Researcher: The target is a barstar (barnase inhibitor) domain-containing protein from Micromonospora, and the sequence may cover just one domain. Its site is mostly helical, with an aspartate-rich stretch and a patch of nonpolar residues and glycines. The binder is a nanobody, numbered sequentially rather than by an antibody scheme.

The target sequence is: MIEGYAFGLPSWLSIADACPTDASGERTVLPAARARSRAGLFTALVGALDLPGHVGRNWDALADSLRDRLDAGPLTLVVDEAAQLLADEPVGHLGLLLAVLGGAAGDAPHPLRVVLRDAPERVPDVRRRTARALPRR

The starting nanobody is: EVQLVESGGGLVQPGGSLRLSCAASGFILSYFGISWVRQAPGKGLEWIGRIAISGSIDYNPSLQSLVTISRDNSKNTLYLQMNSLRAEDTATYYCARGRYRRGRYDYWGQGTTVTVSS

Predicted complex (target, then binder):
């Protein structure tokens, strides 16, 4: 576990070069190639997390729906090819996604785990992008 | 322990300005949508506006020319700037955390009282 945002990742978030073989709760995979844009991300998350089809296309609506989903049980989200996540969007969009995930992870009755996965040669870039996108306290 | 603490209220003359603060602890403010609401003596709650996770702000149309909401994430604090205050703006002002849908708030502050009087 990496300590604090200033020195590492929050407890709900990890970066890896391998898909976890053992996950608590329901595990689902988000191929980041389908989530390079904001619109693609919302479509992919609705499908991968079995969210209601009427979920609004904004960060607040996604946050509400994710928290409702976590009322039903724990969830592990594995993002494959994570360097591609929101890669077609302005810099701040990854930060908004991490805010949505972090709010749900900190507030919901069941845990959320998020694994950002990519090939070993891309993991350093994923770490850099993620560190810049996480909010400071 | 999620907490919201409002401050900055007090007595102000008509036409005056005031900036209220809402300090959050126990959670990261920018991870949630936060509203300002107020309650005049003997009246119901009136929604003032809301800042979304994205930073976008929606205002009550009847108040939008008089108020400005802002957020300082480094201080984990939300602000309400009020200008051209009138006696009808006398109220207790609250910040509240809740769902995107209006009317469902899970955490409230204790409020800060603004009195507009000569």
């Amino acid at each position: 576990m990496i300590e604090g945002y200033a020195f590492g990742l929050p407890s709900w978030l990890s970066i890896a070069d391998a898909c976890p073989t053992d996950a608590s709760g329901e595990r689902t995979v988000l191929p980041a190639a389908r989530a390079r844009s904001r619109a693609g991300l919302f479509t992919a998350l609705v499908g991968a997390l079995d969210l209601p089809g009427h979920v609004g296309r904004n960060w607040d609506a996604l946050a509400d729906s994710l928290r409702d989903r976590l009322d039903a049980g724990p969830l592990t989200l594995v993002v494959d090819e994570a360097a591609q996540l929101l890669a077609d969007e302005p810099v701040g969009h990854l930060g908004l996604l991490l805010a949505v995930l972090g709010g749900a992870a900190g507030d919901a009755p069941h845990p959320l785990r998020v694994v950002l996965r990519d090939a070993p040669e891309r993991v350093p870039d994923v770490r850099r992008r993620t560190a810049r996108a996480l909010p400071r306290r | 322990e999620v907490q919201l603490v409002e401050s900055g209220g007090g007595l102000v003359q008509p036409g005056g300005s005031l900036r209220l603060s809402c300090a959050a602890s126990g959670f990261i403010l920018s991870y949630f949508g936060i509203s300002w609401v107020r309650q005049a003596p003997g009246k119901g709650l009136e929604w003032i506006g809301r800042i979304a996770i994205s930073g976008s702000i929606d205002y009550n149309p009847s108040l939008q020319s008089l108020v400005t909401i802002s957020r300082d994430n480094s201080k984990n604090t939300l602000y309400l700037q009020m200008n051209s205050l009138r006696a009808e703006d006398t109220a207790t002002y609250y910040c509240a955390r809740g769902r995107y849908r209006r009317g469902r708030y899970d955490y409230w502050g204790q409020g800060t009282t603004v009195t507009v009087s000569s």

How do they meet?

Modeller: Every structure and every effect on binding here is a model's prediction, not a measurement. In the binder's CDR1, Tyr31 lies against target Ala99, Gly102, Gly103 and Pro135, and Phe32 against target Arg67, Gly103 and Asp107. In CDR2, Arg50 and Ile53 engage target Asp60. In CDR3, Arg97 and Arg99 form salt bridges with target Asp107 and Asp68 respectively, while Tyr100 covers target Asp60 and Ala61.

Researcher: The first round is S54I, in CDR2. How does it fare?

Modeller: It comes out far behind the starting design in the prediction. Binder Ser54 only grazes target Trp59, Asp60 and Leu96, and with isoleucine the nanobody has no reliable placement. A branched, nonpolar side chain may fit poorly so near the target's aspartate.

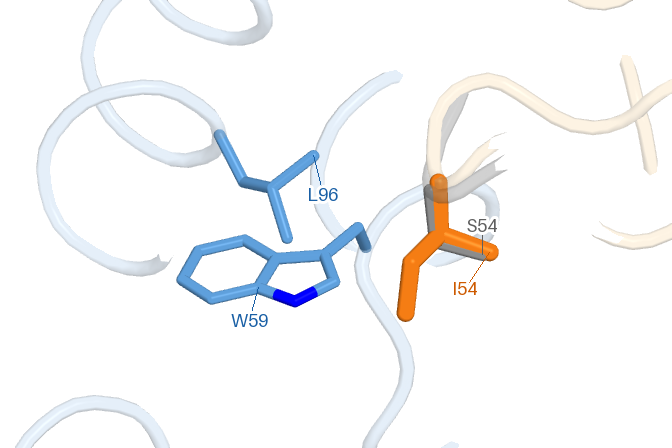
S54I beside target Trp59 and Leu96, with the old side chain gray, the new one orange and target residues blue. Here and below, any dashes link polar atoms that lie close in one sampled model; the description keeps to bonds found in a majority of the models.

Researcher: What about A52G/S54D, both in CDR2?

Modeller: The pair outperforms the start in silico and becomes the running best. Binder Gly52 brushes target Asp60, as alanine does, while binder Asp54 now rests against target Trp59 and Leu96, despite the nearby negative charge of Asp60. That closer fit may outweigh the repulsion, though neither substitution is isolated.

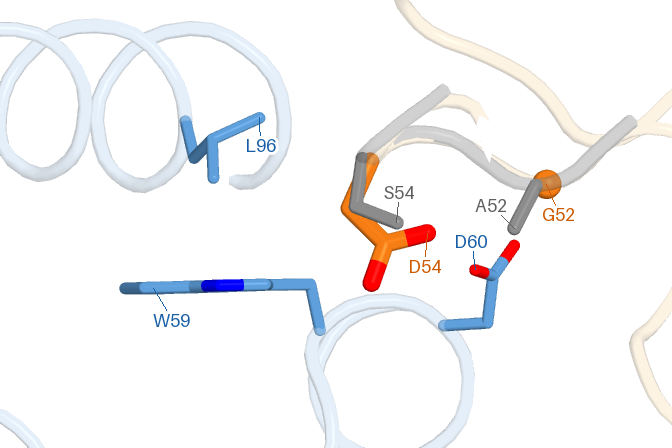
A52G/S54D with target Trp59, Asp60 and Leu96.

Researcher: On that background, what does S30V/G52R do, across CDR1 and CDR2?

Modeller: By the model, it is much less likely to bind. Binder Val30 loses serine's faint touch on target Ala99. Binder Arg52 reaches target Asp60, but the salt bridge from binder Arg50 to that aspartate disappears. The new arginine may displace an existing partner.

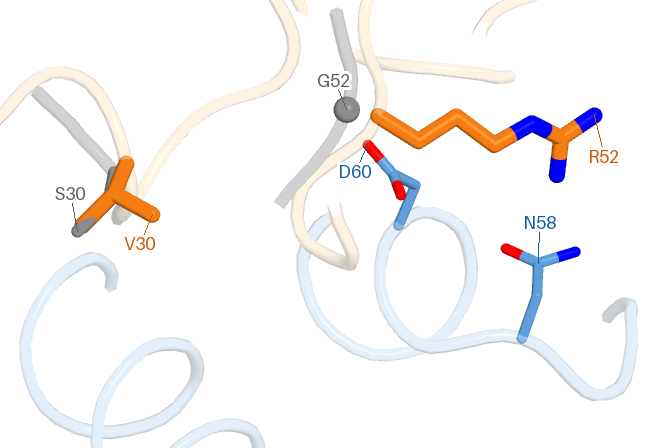
S30V/G52R with target Asn58 and Asp60.

Researcher: And Y31I/R99E, in CDR1 and CDR3?

Modeller: It underperforms heavily in silico, with no trustworthy arrangement of the complex. The binder gives up the Tyr31 ring over the target's glycines, along with Arg99, which lies along target Asp64 and Arg67 and pairs with Asp68. Glutamate there would plausibly be repelled by those aspartates.

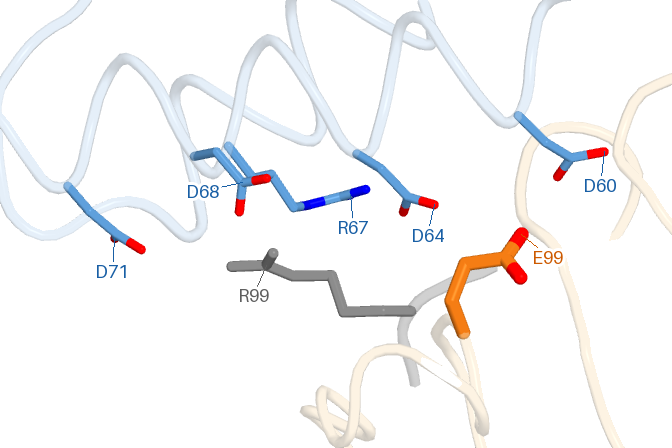
R99E with target Asp60, Asp64, Arg67, Asp68 and Asp71.

Researcher: How does Y31L/R99Q do at the same positions?

Modeller: This also falls far behind in the prediction, and its placement is uncertain. Glutamine is neutral but cannot form a salt bridge with target Asp68, and leucine lacks tyrosine's flat face. Either loss could be responsible.

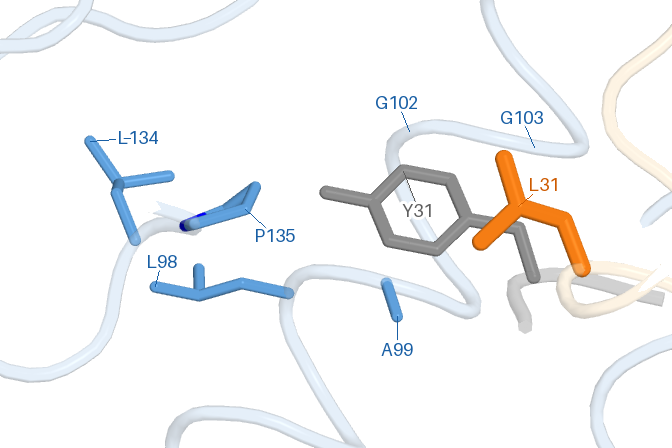
Y31L with target Leu98, Ala99, Gly102, Gly103, Leu134 and Pro135.

Researcher: What happens with R99N alone?

Modeller: The model makes it far less likely to bind and finds no convincing pose. Binder Tyr31 is intact, so replacing Arg99 is enough to do the damage. Asparagine is short and uncharged, which suggests that this position needs reach and positive charge to engage target Asp68.

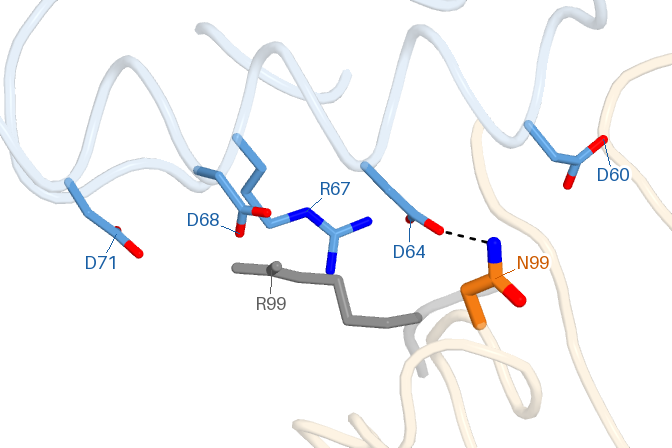
R99N with target Asp60, Asp64, Arg67, Asp68 and Asp71.

Researcher: The next round is F32S/G52K, in CDR1 and CDR2.

Modeller: In silico, it underperforms by a wide margin. Binder Ser32 hydrogen-bonds to target Arg67, but the phenyl ring's packing against Arg67, Gly103 and Asp107 is gone. Binder Lys52 leans on target Asp60, while binder Asp54 loses target Trp59. Like arginine, lysine at position 52 may crowd CDR2, though the missing ring could matter as much.

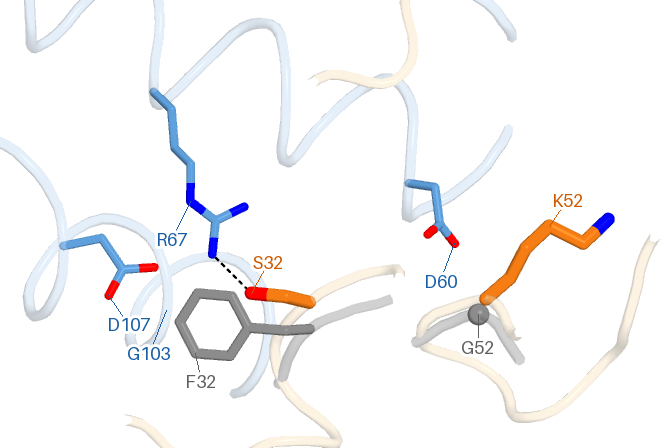
F32S/G52K with target Asp60, Arg67, Gly103 and Asp107.

Researcher: What does I53Y do in CDR2?

Modeller: It lands far behind the running best in the prediction. Binder Ile53 sits against target Asp60 and makes a backbone hydrogen bond with it, whereas the tyrosine variant cannot be placed with confidence. The ring is probably too bulky for that space.

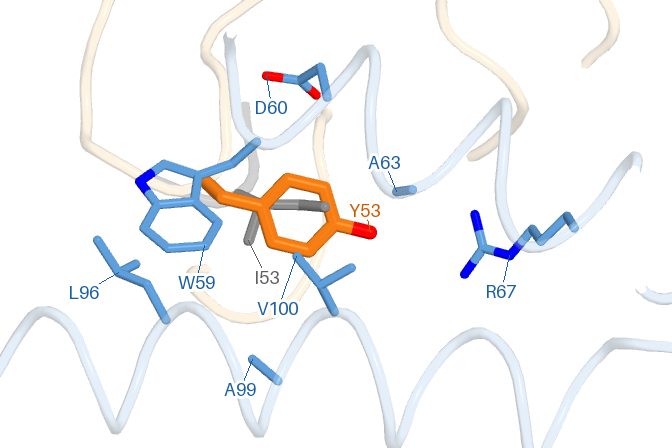
I53Y with target Trp59, Asp60, Ala63, Arg67, Leu96, Ala99 and Val100.

Researcher: And D58N/R102K, in CDR2 and CDR3?

Modeller: The prediction puts it about level, so neither substitution is kept. Binder position 58 has no lasting contact in either form. Binder Lys102 loses arginine's salt bridge to target Asp68, but binder Arg101 gains bridges to target Asp64 and Asp68, which may compensate.

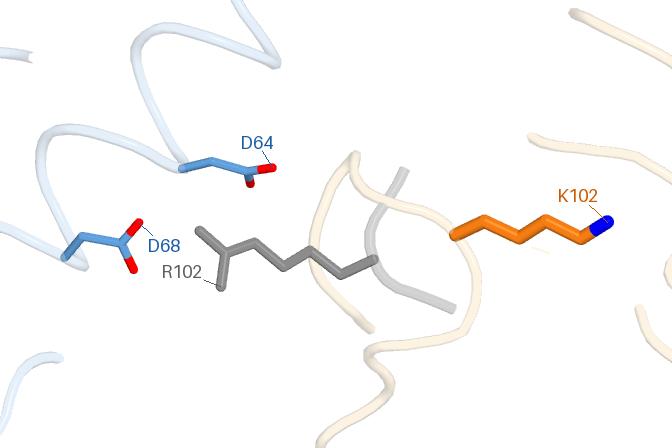
R102K with target Asp64 and Asp68.

Researcher: How about F32Y/G33N, side by side in CDR1?

Modeller: It underperforms in silico. Binder Tyr32 stays against target Arg67 and Asp107 and adds a hydrogen bond to the latter, but loses target Gly103. Binder Asn33 hydrogen-bonds to target Asp60, which glycine only skims. The new bonds may not repay the cost of stripping water from polar groups or losing glycine's flexibility.

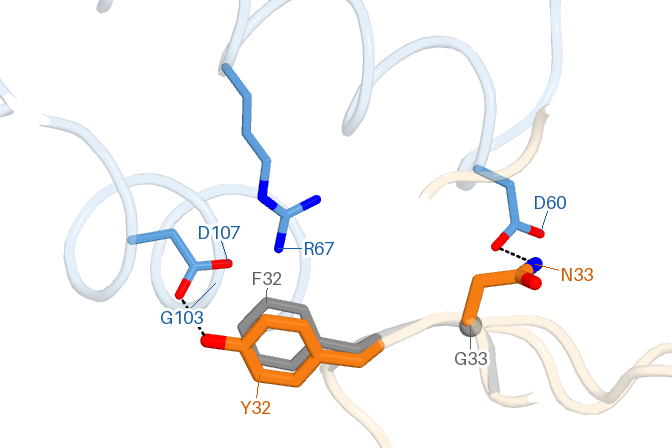
F32Y/G33N with target Asp60, Arg67, Gly103 and Asp107.

Researcher: What comes of Y31A/Y100W, in CDR1 and CDR3?

Modeller: Binding is much less likely, by the model. Binder Trp100 keeps tyrosine's contacts with target Asp60, Ala61 and Asp64. Binder Ala31 retains target Ala99 and gains a backbone hydrogen bond to Arg67, but loses Gly102, Gly103 and Pro135.

Elsewhere, binder Ile28 picks up target Pro135, binder Ile53 picks up target Trp59 and Val100, and binder Asp54 leaves target Leu96. The lost Tyr31 ring looks the likelier cause, but tryptophan's bulk cannot be excluded.

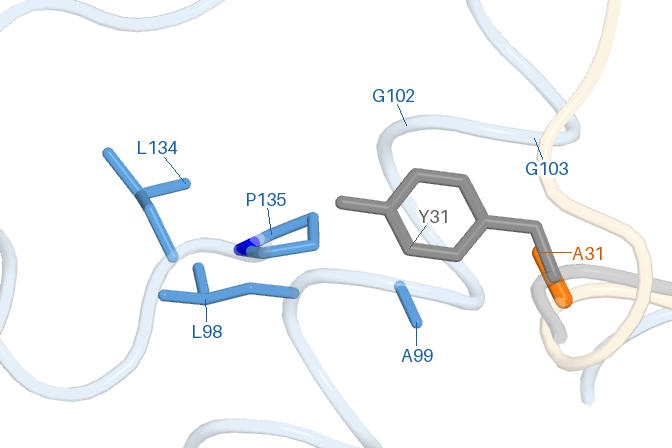
Y31A with target Leu98, Ala99, Gly102, Gly103, Leu134 and Pro135.

Researcher: And F32Y/Y100N, in those same loops?

Modeller: That pair comes out far behind, with no dependable pose predicted. Asparagine removes the binder ring that covers target Asp60 and Ala61, a plausible cost, although the added hydroxyl at binder position 32 may contribute.

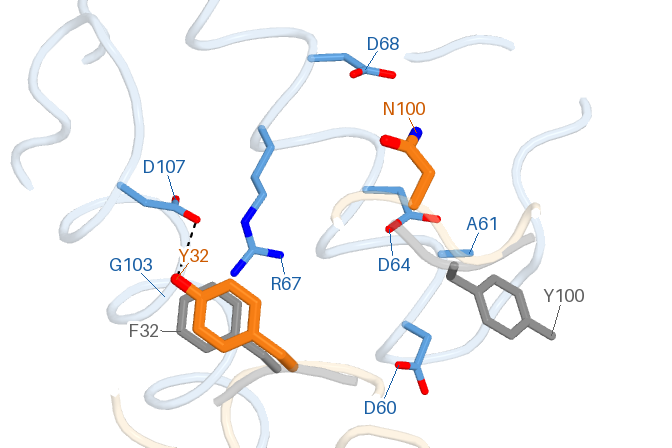
F32Y/Y100N with target Asp60, Ala61, Asp64, Arg67, Asp68, Gly103 and Asp107.

Researcher: Next is I57V/R102K, in CDR2 and CDR3.

Modeller: It comes out ahead in the prediction, and both substitutions join A52G/S54D in the running best. Binder position 57 has no persistent contact before or after. Binder Lys102 again gives up the bridge to target Asp68, while binder Arg101 gains a backbone hydrogen bond to target Asp64. CDR3 may settle better, but R102K also appears in the level round with D58N, so it cannot take the credit alone.

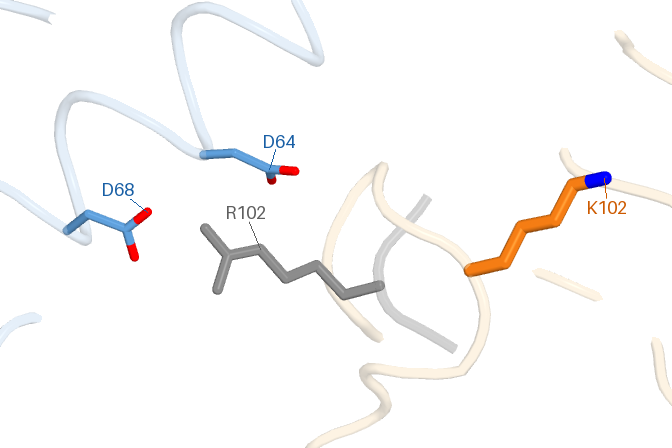
R102K with target Asp64 and Asp68.

Researcher: From there, what does Y100N do by itself?

Modeller: It underperforms severely in silico. Binder Tyr100 covers target Asp60 and Ala61 and has a backbone hydrogen bond to Asp64. Asparagine holds none of these contacts, and binder Arg99 also stops packing against target Asp64. The ring seems to brace this part of CDR3 against the helix.

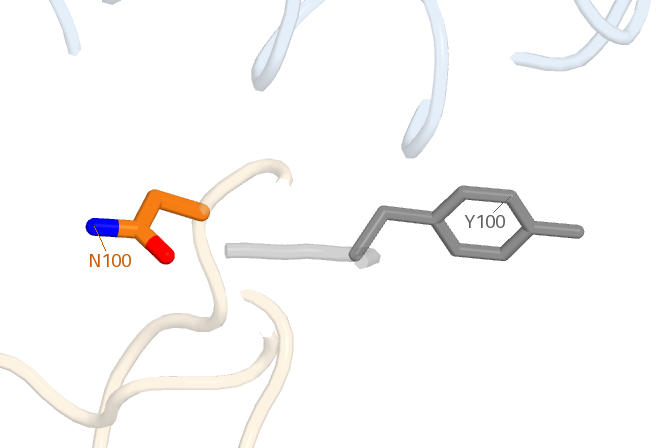
Y100N, with the old binder laid onto the new pose and no target residue close enough to draw.

Researcher: What about F32G/I53L, in CDR1 and CDR2?

Modeller: The model finds it far less likely to bind and cannot settle on a placement. Glycine removes the binder ring facing target Gly103 and Asp107, while leucine reshapes the side chain beside target Asp60. Losing the ring is the larger chemical change, but the effects cannot be separated.

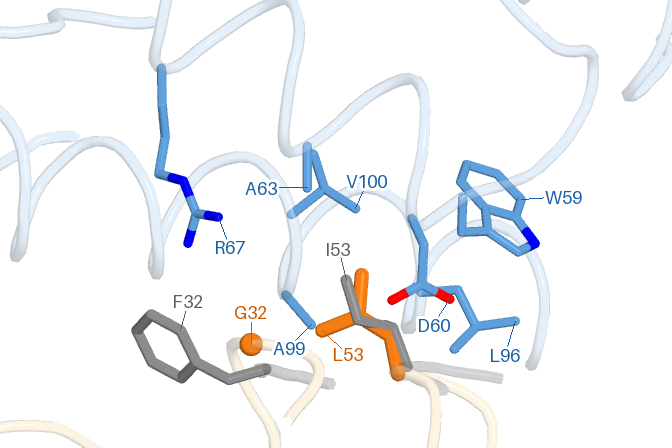
F32G/I53L with target Trp59, Asp60, Ala63, Arg67, Leu96, Ala99 and Val100.

Researcher: How does R101K fare, in CDR3?

Modeller: It roughly ties with the running best in silico, and arginine stays. Binder Lys101 keeps the backbone hydrogen bond to target Asp64 as well as the positive charge, which may be why so little changes.

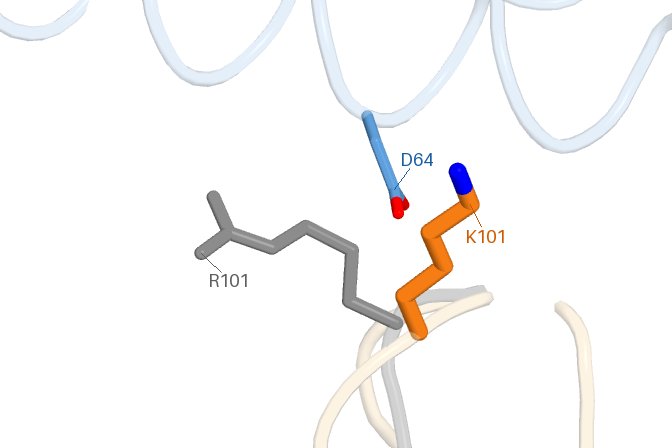
R101K with target Asp64.

Researcher: And R104E, further along CDR3?

Modeller: By the model, it is more likely to bind, and it becomes the running best. Neither arginine nor glutamate at binder position 104 makes a stable target contact. The only new feature is that binder Arg97 sits near the similarly charged target Arg67, so the contacts do not explain the gain.

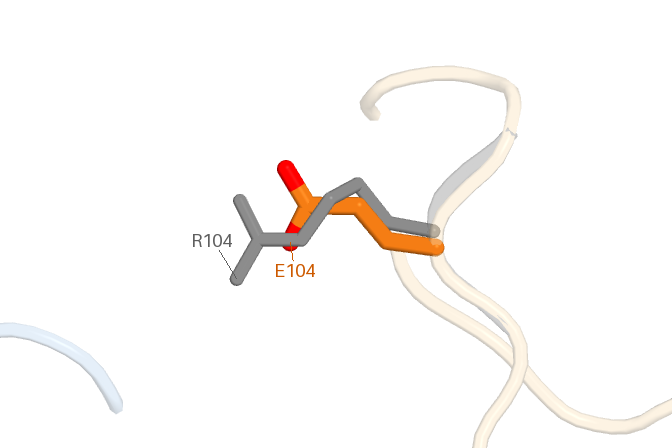
R104E, with no target residue close enough to draw.

Researcher: What does I53L/R97K do, in CDR2 and CDR3?

Modeller: It comes out behind in the prediction. Binder Leu53 keeps the packing and backbone hydrogen bond with target Asp60 and also reaches Ala99 and Val100. Binder Lys97 preserves the salt bridge to target Asp107 and is no longer close to target Arg67. However, binder Asp54 loses target Trp59, so a shift in CDR2 may offset those apparent gains. Either substitution could be the cause.

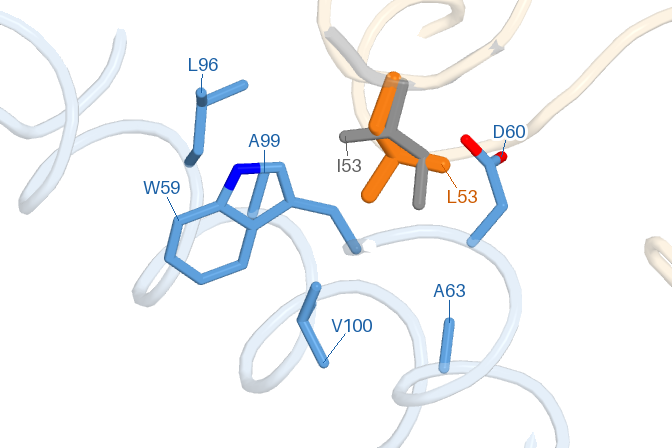
I53L with target Trp59, Asp60, Ala63, Leu96, Ala99 and Val100.

Researcher: Which design is best overall?

Modeller: The one carrying A52G/S54D/I57V/R102K/R104E. It far outperforms the start in silico, and its interface is predicted with confidence.

Its sequence is: EVQLVESGGGLVQPGGSLRLSCAASGFILSYFGISWVRQAPGKGLEWIGRIGIDGSVDYNPSLQSLVTISRDNSKNTLYLQMNSLRAEDTATYYCARGRYRKGEYDYWGQGTTVTVSS

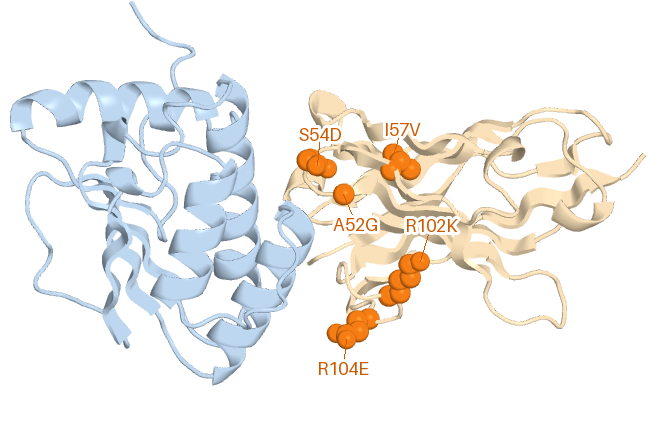
The whole final complex, with the target pale blue, the binder pale orange and side chains that differ from the start as orange spheres.

Researcher: So what does this target want from a binder?

Modeller: The predictions favor positive side chains placed to meet its aspartates: binder Arg50 at target Asp60, Arg97 at target Asp107, and Arg99 and Arg101 around target Asp64 and Asp68. The case for arginine is clearest at binder position 99, while lysine serves about equally at 101. Extra positive charge is not favored everywhere, since glutamate does better at binder position 104, outside the contacts.

They also favor aromatic rings at binder positions 31, 32 and 100. Tyr31 and Phe32 cover the surface around target Gly103, and Tyr100 covers target Asp60 and Ala61. Only Tyr100 is tested alone, so the evidence for the others is weaker. In the binder's CDR2, the preferred combination is a small residue at 52, isoleucine at 53, and aspartate at 54 lying against target Trp59 and Leu96.

The predictions argue against tyrosine at binder position 53, isoleucine at 54 and, from paired substitutions, long basic side chains at 52. They also disfavor giving up binder Arg99 or trading the aromatic rings for small side chains, even where a new hydrogen bond appears.